A proline in a loop, with an aspartate beside it and strands close by, is the landmark of this site on a DUF4828 domain-containing protein from Secundilactobacillus. The binder is an antibody Fv, followed here through a ranked series of variants. All structures and effects on binding are a prediction model's presumably sensible guesses, not measurements.

Target: MKNGQSFFRDFLPKQKHTKQSKKVSPIIFVGSWQLQLSDNARIHSLVIGPDLTVNIDHRTIPAQVESLTSDSLVLLDHYGYHITIQADNDVPVQLFDEADDVYYVISPVQDQ

Starting design: VH: QVQLVQSGAEVKKPGSSVKVSCKASGGSFSNHITHWVRQAPGQGLEWMGGILAKVDYTDYNQRFKGRVTITADESTSTAYMELSSLRSEDTAVYYCARLPGGDYGDPSSSYWGQGTLVTVSS VL: DIVMTQTPLSLSVTPGQPASISCRSSQSLLDLGGNTFLHWYLQKPGQSPQLLIYFASNRASGVPDRFSGSGSGTDFTLKISRVEAEDVGVYYCMQSLQFPYTFGQGTKLEIK

Predicted structure:
């Protein structure tokens, strides 16, 4: 694993710890994931396409990419609210939905 | 309504480079991936790569490994594709395009430039 | 890379008769968000490709309802219920599930 980033700094959404000379790659975000509000909450689907479009529960979110760093992907929806996807060790781990003021845990899709 | 207008046809010698431009108008540029697709005479379509200018995200088809460079200038809403070390097999029409797959609010988004013929002959 | 295979590669149709074109992908194009990332294009002689069908079965704006798409997983079909002279050209399927995006070889449709 070659990202070279501090473990704790990857959890700090207000701070970029990676140098700007490192090519930012969204491939760590791309894929199919699961979202969960809490331990016993309903599991939602999250799909991030190679074009960085975001689909939650079969609905493409009407939002545009605002920023991309080595550990975050931020979208701006059509109402002016942000959706912030945080990564740790090159794996997405959290989604913040500003419109609803809630955090979701991101986990890998379980194989059926 | 988005329009993509490409630079004109080029004739090149093997070993040289070509840089094709694609200017977007009639809509936003930076928040949409500009894709590059080529078509050799009488042949099918081949994806070369794309760029999301807002965050300078690029990705390339590995079969062009190191020969393709895609860039963008947000101030002019223009994307560029440069193909180096040209070979006769690179003779093709080169298109810029917006392709479907999850566009914000319009998943049927599909816009193509008029194409740029690049002829590579010895 | 996802390989897209079209059959037939050439089709000659009497006007007013139906036509059917198959596309097979080397892996499923259905993601966990419920979308099937398979699209159909028509390239009329001398023109850039134009979108006919997106997400396997949805008709793009302005496309006549004689065009329909079906299928899921790895096997897809484009049907033209009654071929007209303006339908002449080369039909391509394309997947946008992952980079590199890939196209079928094309099916040339001609009028008898």
């Amino acid at each position: 694993m070659k990202n070279g980033q501090s473990f704790f700094r990857d959890f700090l959404p207000k701070q970029k710890h990676t140098k700007q000379s490192k090519k930012v790659s969204p491939i760590i975000f791309v894929g199919s994931w699961q979202l969960q509000l809490s331990d016993n909450a309903r599991i939602h689907s999250l799909v991030i396409g190679p074009d960085l479009t975001v689909n939650i529960d079969h609905r493409t979110i009407p939002a545009q990419v605002e920023s991309l760093t080595s550990d975050s992907l931020v979208l701006l929806d059509h109402y002016g609210y942000h959706i912030t996807i945080q990564a740790d060790n090159d794996v997405p781990v959290q989604l913040f939905d500003e419109a609803d003021d809630v955090y979701y845990v991101i986990s890998p899709v379980q194989d059926q | 309504q988005v329009q993509l207008v490409q630079s004109g046809a080029e004739v090149k010698k093997p070993g040289s480079s070509v840089k094709v431009s694609c200017k977007a108008s009639g809509g936003s540029f930076s928040n949409h991936i500009t894709h590059w697709v080529r078509q050799a005479p009488g042949q099918g379509l081949e994806w070369m790569g794309g760029i999301l200018a807002k965050v300078d995200y690029t990705d390339y088809n590995q079969r062009f490994k190191g020969r393709v460079t895609i860039t963008a200038d947000e101030s002019t809403s223009t994307a560029y594709m440069e193909l180096s070390s040209l070979r006769s097999e690179d003779t093709a029409v080169y298109y810029c395009a917006r392709l479907p797959g999850g566009d914000y609010g319009d998943p049927s988004s599909s816009y193509w430039g008029q194409g740029t013929l690049v002829t590579v002959s010895s | 890379d996802i390989v897209m295979t079209q059959t037939p590669l050439s089709l000659s149709v009497t006007p007013g008769q139906p036509a059917s074109i198959s596309c097979r992908s080397s892996q499923s194009l259905l993601d966990l968000g419920g979308n099937t990332f398979l699209h159909w294009y028509l390239q009329k002689p001398g023109q850039s490709p134009q979108l006919l069908i997106y997400f396997a079965s949805n008709r793009a704006s302005g496309v006549p309802d004689r065009f329909s798409g079906s299928g899921s997983g790895t096997d897809f079909t484009l049907k033209i219920s009654r071929v007209e002279a303006e339908d002449v050209g080369v039909y391509y399927c394309m997947q946008s599930l992952q980079f590199p995006y890939t196209f079928g070889q094309g099916t040339k449709l001609e009028i008898k």

Numbering runs sequentially along each chain. Target P50 lies against VL F99, and its backbone hydrogen bonds to VH Y57. VH CDR2 covers target V65 to L68, while VL CDR1 reaches target S32, H58 and V109. Each step modifies the template, the best design so far.

Step 1 combines VH I33E, VH D56P and VL N35E. VH I33 rests on target D51, VH D56 has no lasting partner, and VL N35 grazes target N55. The variant scores far below the template and cannot be placed confidently. A glutamate beside target D51 may be repelled, and proline may strain VH CDR2, but these effects cannot be separated.

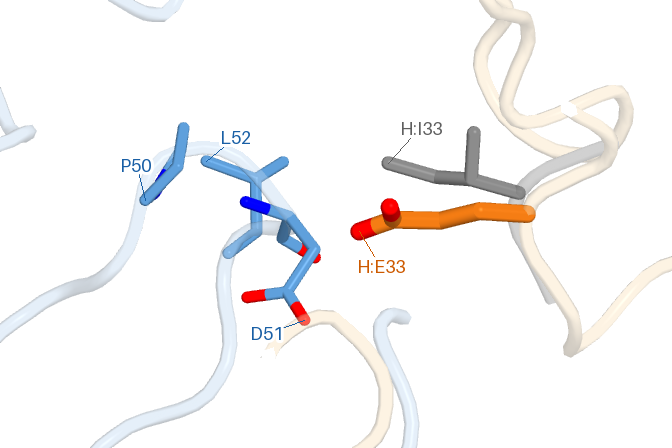
VH I33E overlaid on the template's pose near target P50, D51 and L52, with the old side chain gray, the new one orange and the target blue. Throughout, dashed lines are the polar contacts of just the one model drawn; some don't hold up in repeat predictions, and the text doesn't count them.

Step 2 pairs VL L32H with VL F99L. The original leucine lies against target S32 and V109, and the phenylalanine against target P50. The modelled interface deteriorates sharply, leaving no reliable pose. Histidine is more polar than leucine, and leucine offers proline no aromatic face, so either substitution could weaken the packing.

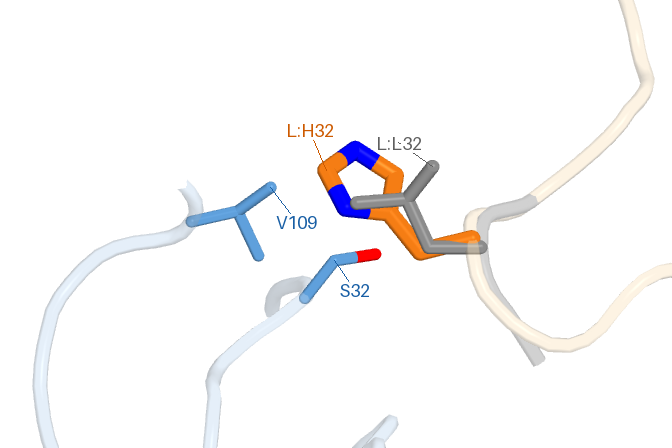
VL L32H overlaid on the template's pose, with target S32 and V109.

Step 3 makes one substitution, VH G101S, at a CDR3 glycine that brushes target D51 and T53. It is computed to be favorable and becomes the template. The serine brushes the same residues, so the contacts do not explain the gain. A small hydroxyl may suit these polar neighbors, or serine may steady the loop.

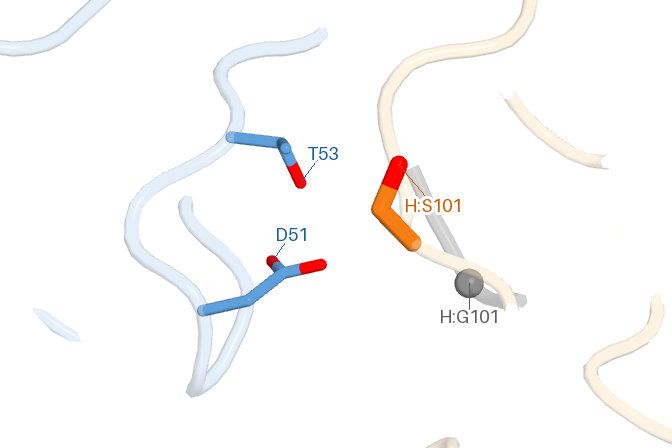
VH G101S beside target D51 and T53.

Step 4 tries VL G33T, where the glycine backbone hydrogen bonds to target H58. The substitution is expected to reduce affinity and is dropped. Threonine keeps that bond and adds packing against target V47 and N55, so extra contact is not necessarily a benefit. The loop may need a conformation that glycine adopts more easily.

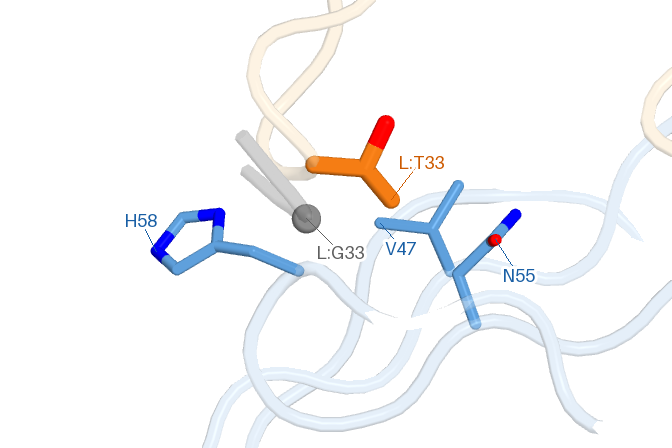
VL G33T with target V47, N55 and H58.

Step 5 brings together VH L52W, VH S101D and VL D31G. VH L52 sits against target V65, VH S101 skims target D51 and T53, and VL D31 lightly meets target V47. The set is computed to be strongly unfavorable, and its placement is uncertain. Tryptophan may be too bulky, the new aspartate may repel target D51, and glycine may loosen VL CDR1.

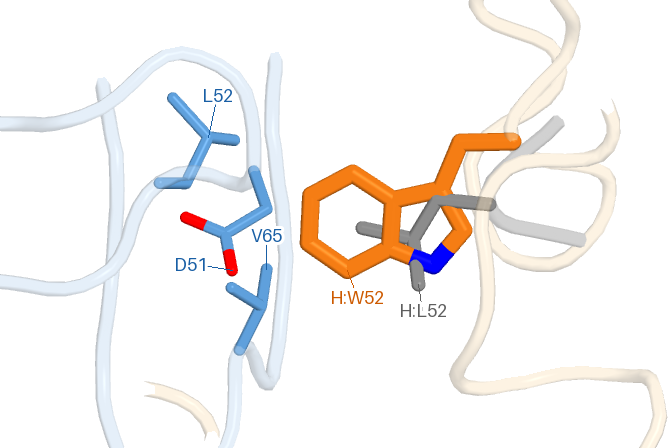
VH L52W with target D51, L52 and V65.

Step 6 introduces VH D103I, VL L32I and VL F99L. VH D103 leans on target T53 and T60, VL L32 on target S32 and V109, and VL F99 on target P50. This variant scores far below the template, with no dependable pose. Sharing VL F99L with step 2, it suggests that the aromatic ring matters, though neither step isolates that substitution.

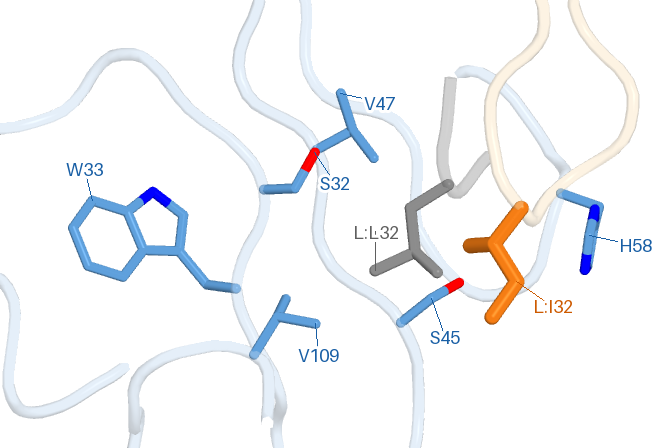
VL L32I overlaid on the template's pose near target S32, V47 and V109.

Step 7, VH D56E, lengthens an acidic side chain that makes no consistent target contact. The modelled interface is essentially unchanged, and the template keeps aspartate. Glutamate just reaches target K22, probably too fleetingly for the opposite charges to help.

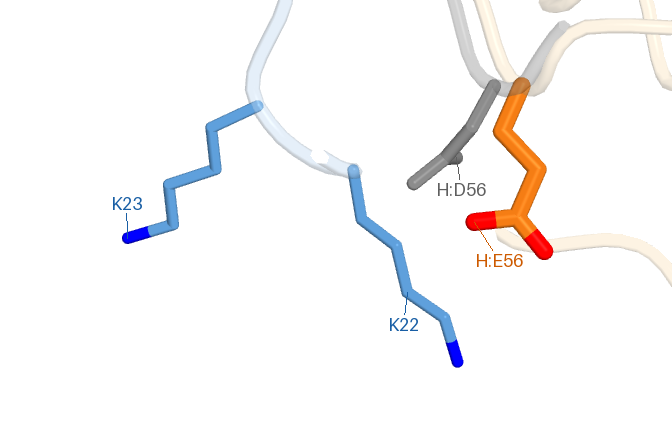
VH D56E near target K22 and K23.

Step 8 makes three VH substitutions: L52T, Y57F and S101I. VH L52 contacts target V65, and VH S101 grazes target D51 and T53. VH Y57 lies against target P26 and L52 while bonding to the backbone of target P50. Together the substitutions are expected to reduce affinity greatly, and no trustworthy pose emerges. Phenylalanine lacks the hydrogen-bonding hydroxyl, threonine offers less nonpolar surface, and isoleucine brings hydrophobic bulk to a polar spot. Any of these could contribute.

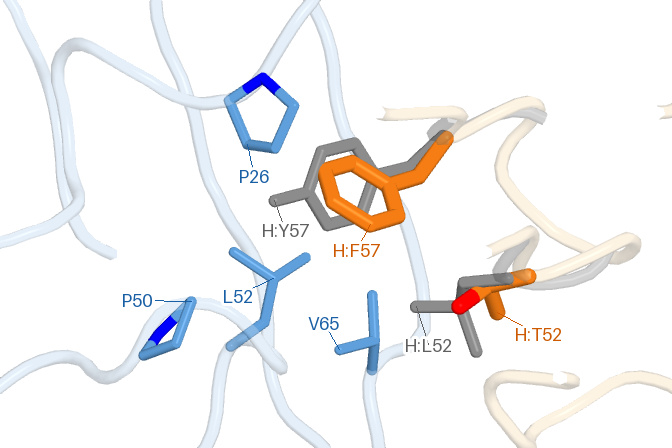
VH Y57F and L52T overlaid on the template's pose, with target P26, P50, L52 and V65.

Step 9 combines VH V55I, VH Y104R and VL L97D. VH V55 nestles against target V65, S67 and L68, and VL L97 brushes target P50. VH Y104, which meets target A63 and Q64 in the starting design, has no stable contact in this template. The modelled interface deteriorates severely, and the new contacts cannot be assigned. Crowding by isoleucine or new charges near nonpolar surface are plausible causes.

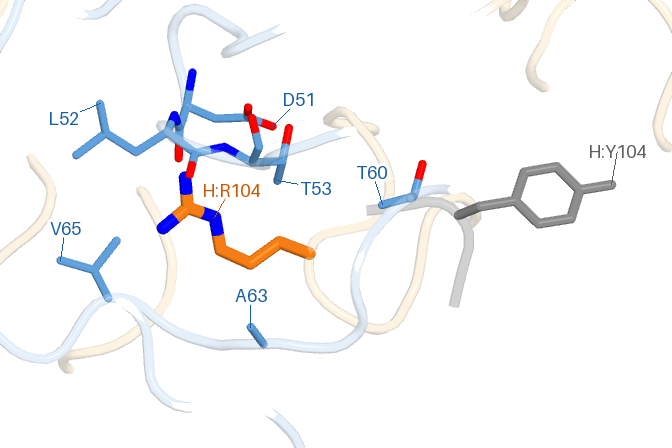
VH Y104R overlaid on the template's pose near target D51, T53, A63 and V65.

Step 10 applies VH N31E, VL G33A and VL L97F. VH N31 hydrogen bonds to target Q64, the VL G33 backbone bonds to target H58, and VL L97 skims target P50. The result scores below the template. Glutamate and alanine still touch their respective partners, but both hydrogen bonds disappear, and phenylalanine only grazes the proline. The missing bonds may account for the decline, as may the loss of glycine's flexibility.

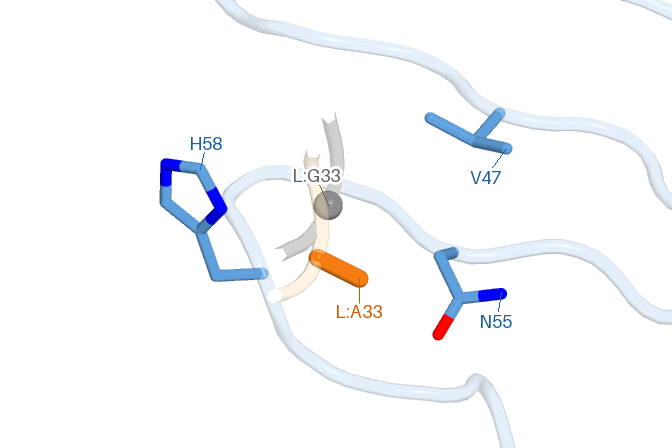
VL G33A with target V47, N55 and H58.

Step 11 pairs VH S101D with VL G33R, replacing the serine near target D51 and T53 and the glycine bonded to target H58. The pair is computed to be highly unfavorable and yields no convincing pose. As in step 5, aspartate may repel target D51, while arginine may fit poorly in a loop that seems to prefer glycine.

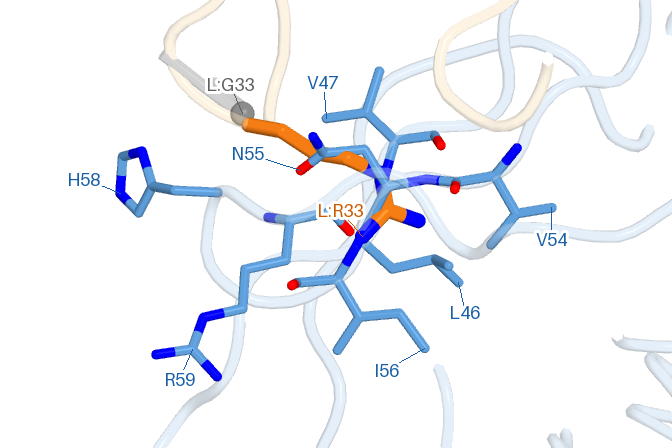
VL G33R overlaid on the template's pose near target V47, N55, H58 and R59.

Step 12, still on the template from step 3, makes VH G102D, VH D103Y and VL Q98A. The VH G102 backbone bonds to target T60, VH D103 rests on target T53 and T60, and VL Q98 grazes target P50. The modelled interface improves, and all three substitutions enter the template. VH D102 keeps the backbone bond, adds another hydrogen bond to target T60 and packs against both threonines. VH Y103 reaches target A63 and Q64 and hydrogen bonds to target H78, while VL A98 remains in light contact with the proline. The wider reach of VH CDR3 is a likely reason, although no single substitution can be credited.

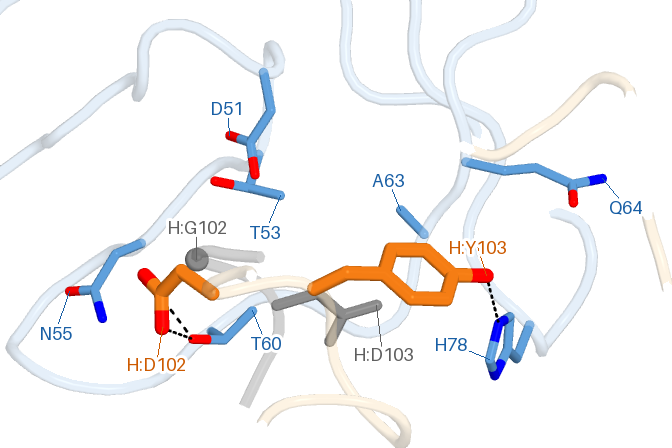
VH D103Y and G102D with target T53, T60, A63, Q64 and H78.

Step 13 revisits that loop with VH D102G and VH Y103L. The aspartate holds target T53 and T60, and the tyrosine spans target A63, Q64 and H78. The pair is expected to enhance affinity and is carried forward. Glycine now only brushes target D51, T53, T60 and I61, and leucine lightly touches target D51, L52, T53, A63 and V65. With the hydrogen bonds gone, the contacts offer no clear explanation. Perhaps a more flexible loop lets leucine settle toward the nonpolar residues.

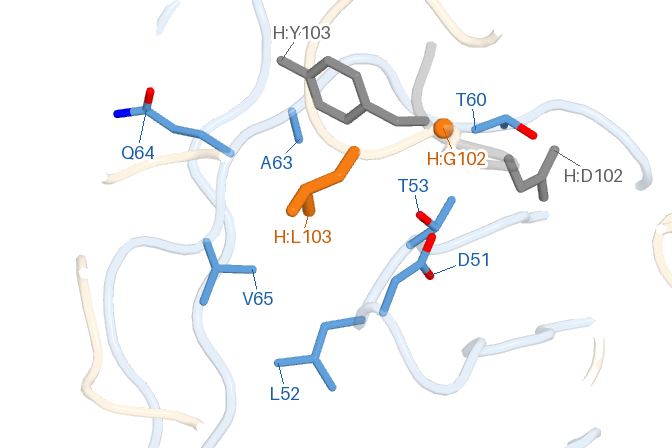
VH Y103L and D102G with target D51, L52, T53, T60, A63 and V65.

Step 14 tests VL G33L with VL L97Y. In this template VL G33 skims target V47, N55 and H58, and VL L97 just meets target P50. The variant scores far below the template and has no well-defined pose. This again fits a preference for glycine at VL 33, though the bulky tyrosine may share responsibility.

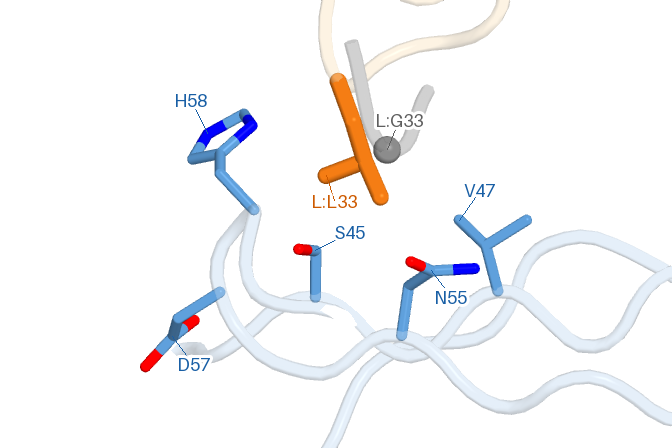
VL G33L near target V47, N55 and H58.

The best design overall comes from step 13. It carries VH G101S, VH D103L and VL Q98A and scores far above the starting design, with moderate confidence in its predicted interface.

Final design: VH: QVQLVQSGAEVKKPGSSVKVSCKASGGSFSNHITHWVRQAPGQGLEWMGGILAKVDYTDYNQRFKGRVTITADESTSTAYMELSSLRSEDTAVYYCARLPSGLYGDPSSSYWGQGTLVTVSS VL: DIVMTQTPLSLSVTPGQPASISCRSSQSLLDLGGNTFLHWYLQKPGQSPQLLIYFASNRASGVPDRFSGSGSGTDFTLKISRVEAEDVGVYYCMQSLAFPYTFGQGTKLEIK

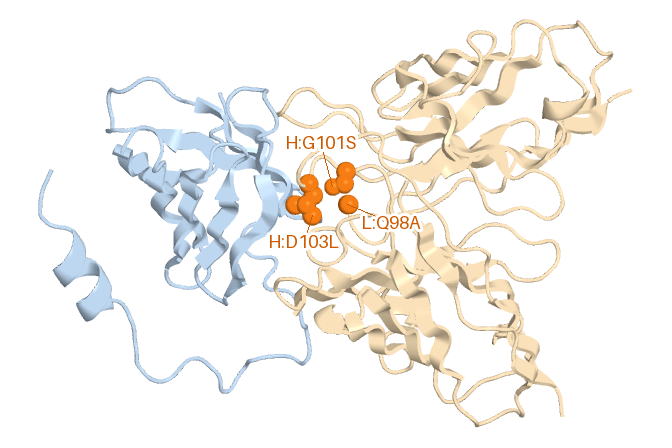
The final complex, with the target pale blue, the binder pale orange and the side chains that differ from the start as orange spheres.

The predictions favor a binder that surrounds target P50 and D51. In the final model, VL F99 lays an aromatic ring on the proline, while VH Y57 bonds to its backbone and packs against target L52 and L68. Target D51 meets uncharged residues: VH I33 rests on it, and the small, polar VH S101 now hydrogen bonds to it. That serine is the only substitution computed to help in isolation.

Around this center, aliphatic VH L52 and V55 cover target V65, and VL L32 covers target S32 and V109. The amide of VH N31 bonds to target Q64, and aromatic VH Y104 lies on target A63 and Q64. These positions are varied only in combinations, so their individual needs remain inferences. In VH CDR3, glycine at 102 with leucine at 103 is the highest-ranked pairing tried.

The predictions also favor keeping glycine at VL 33, since every variant with a side chain there scores below its template. More tentatively, they argue against acidic residues beside target D51, against losing the ring at VL 99, and against much larger or more polar side chains at VH 52.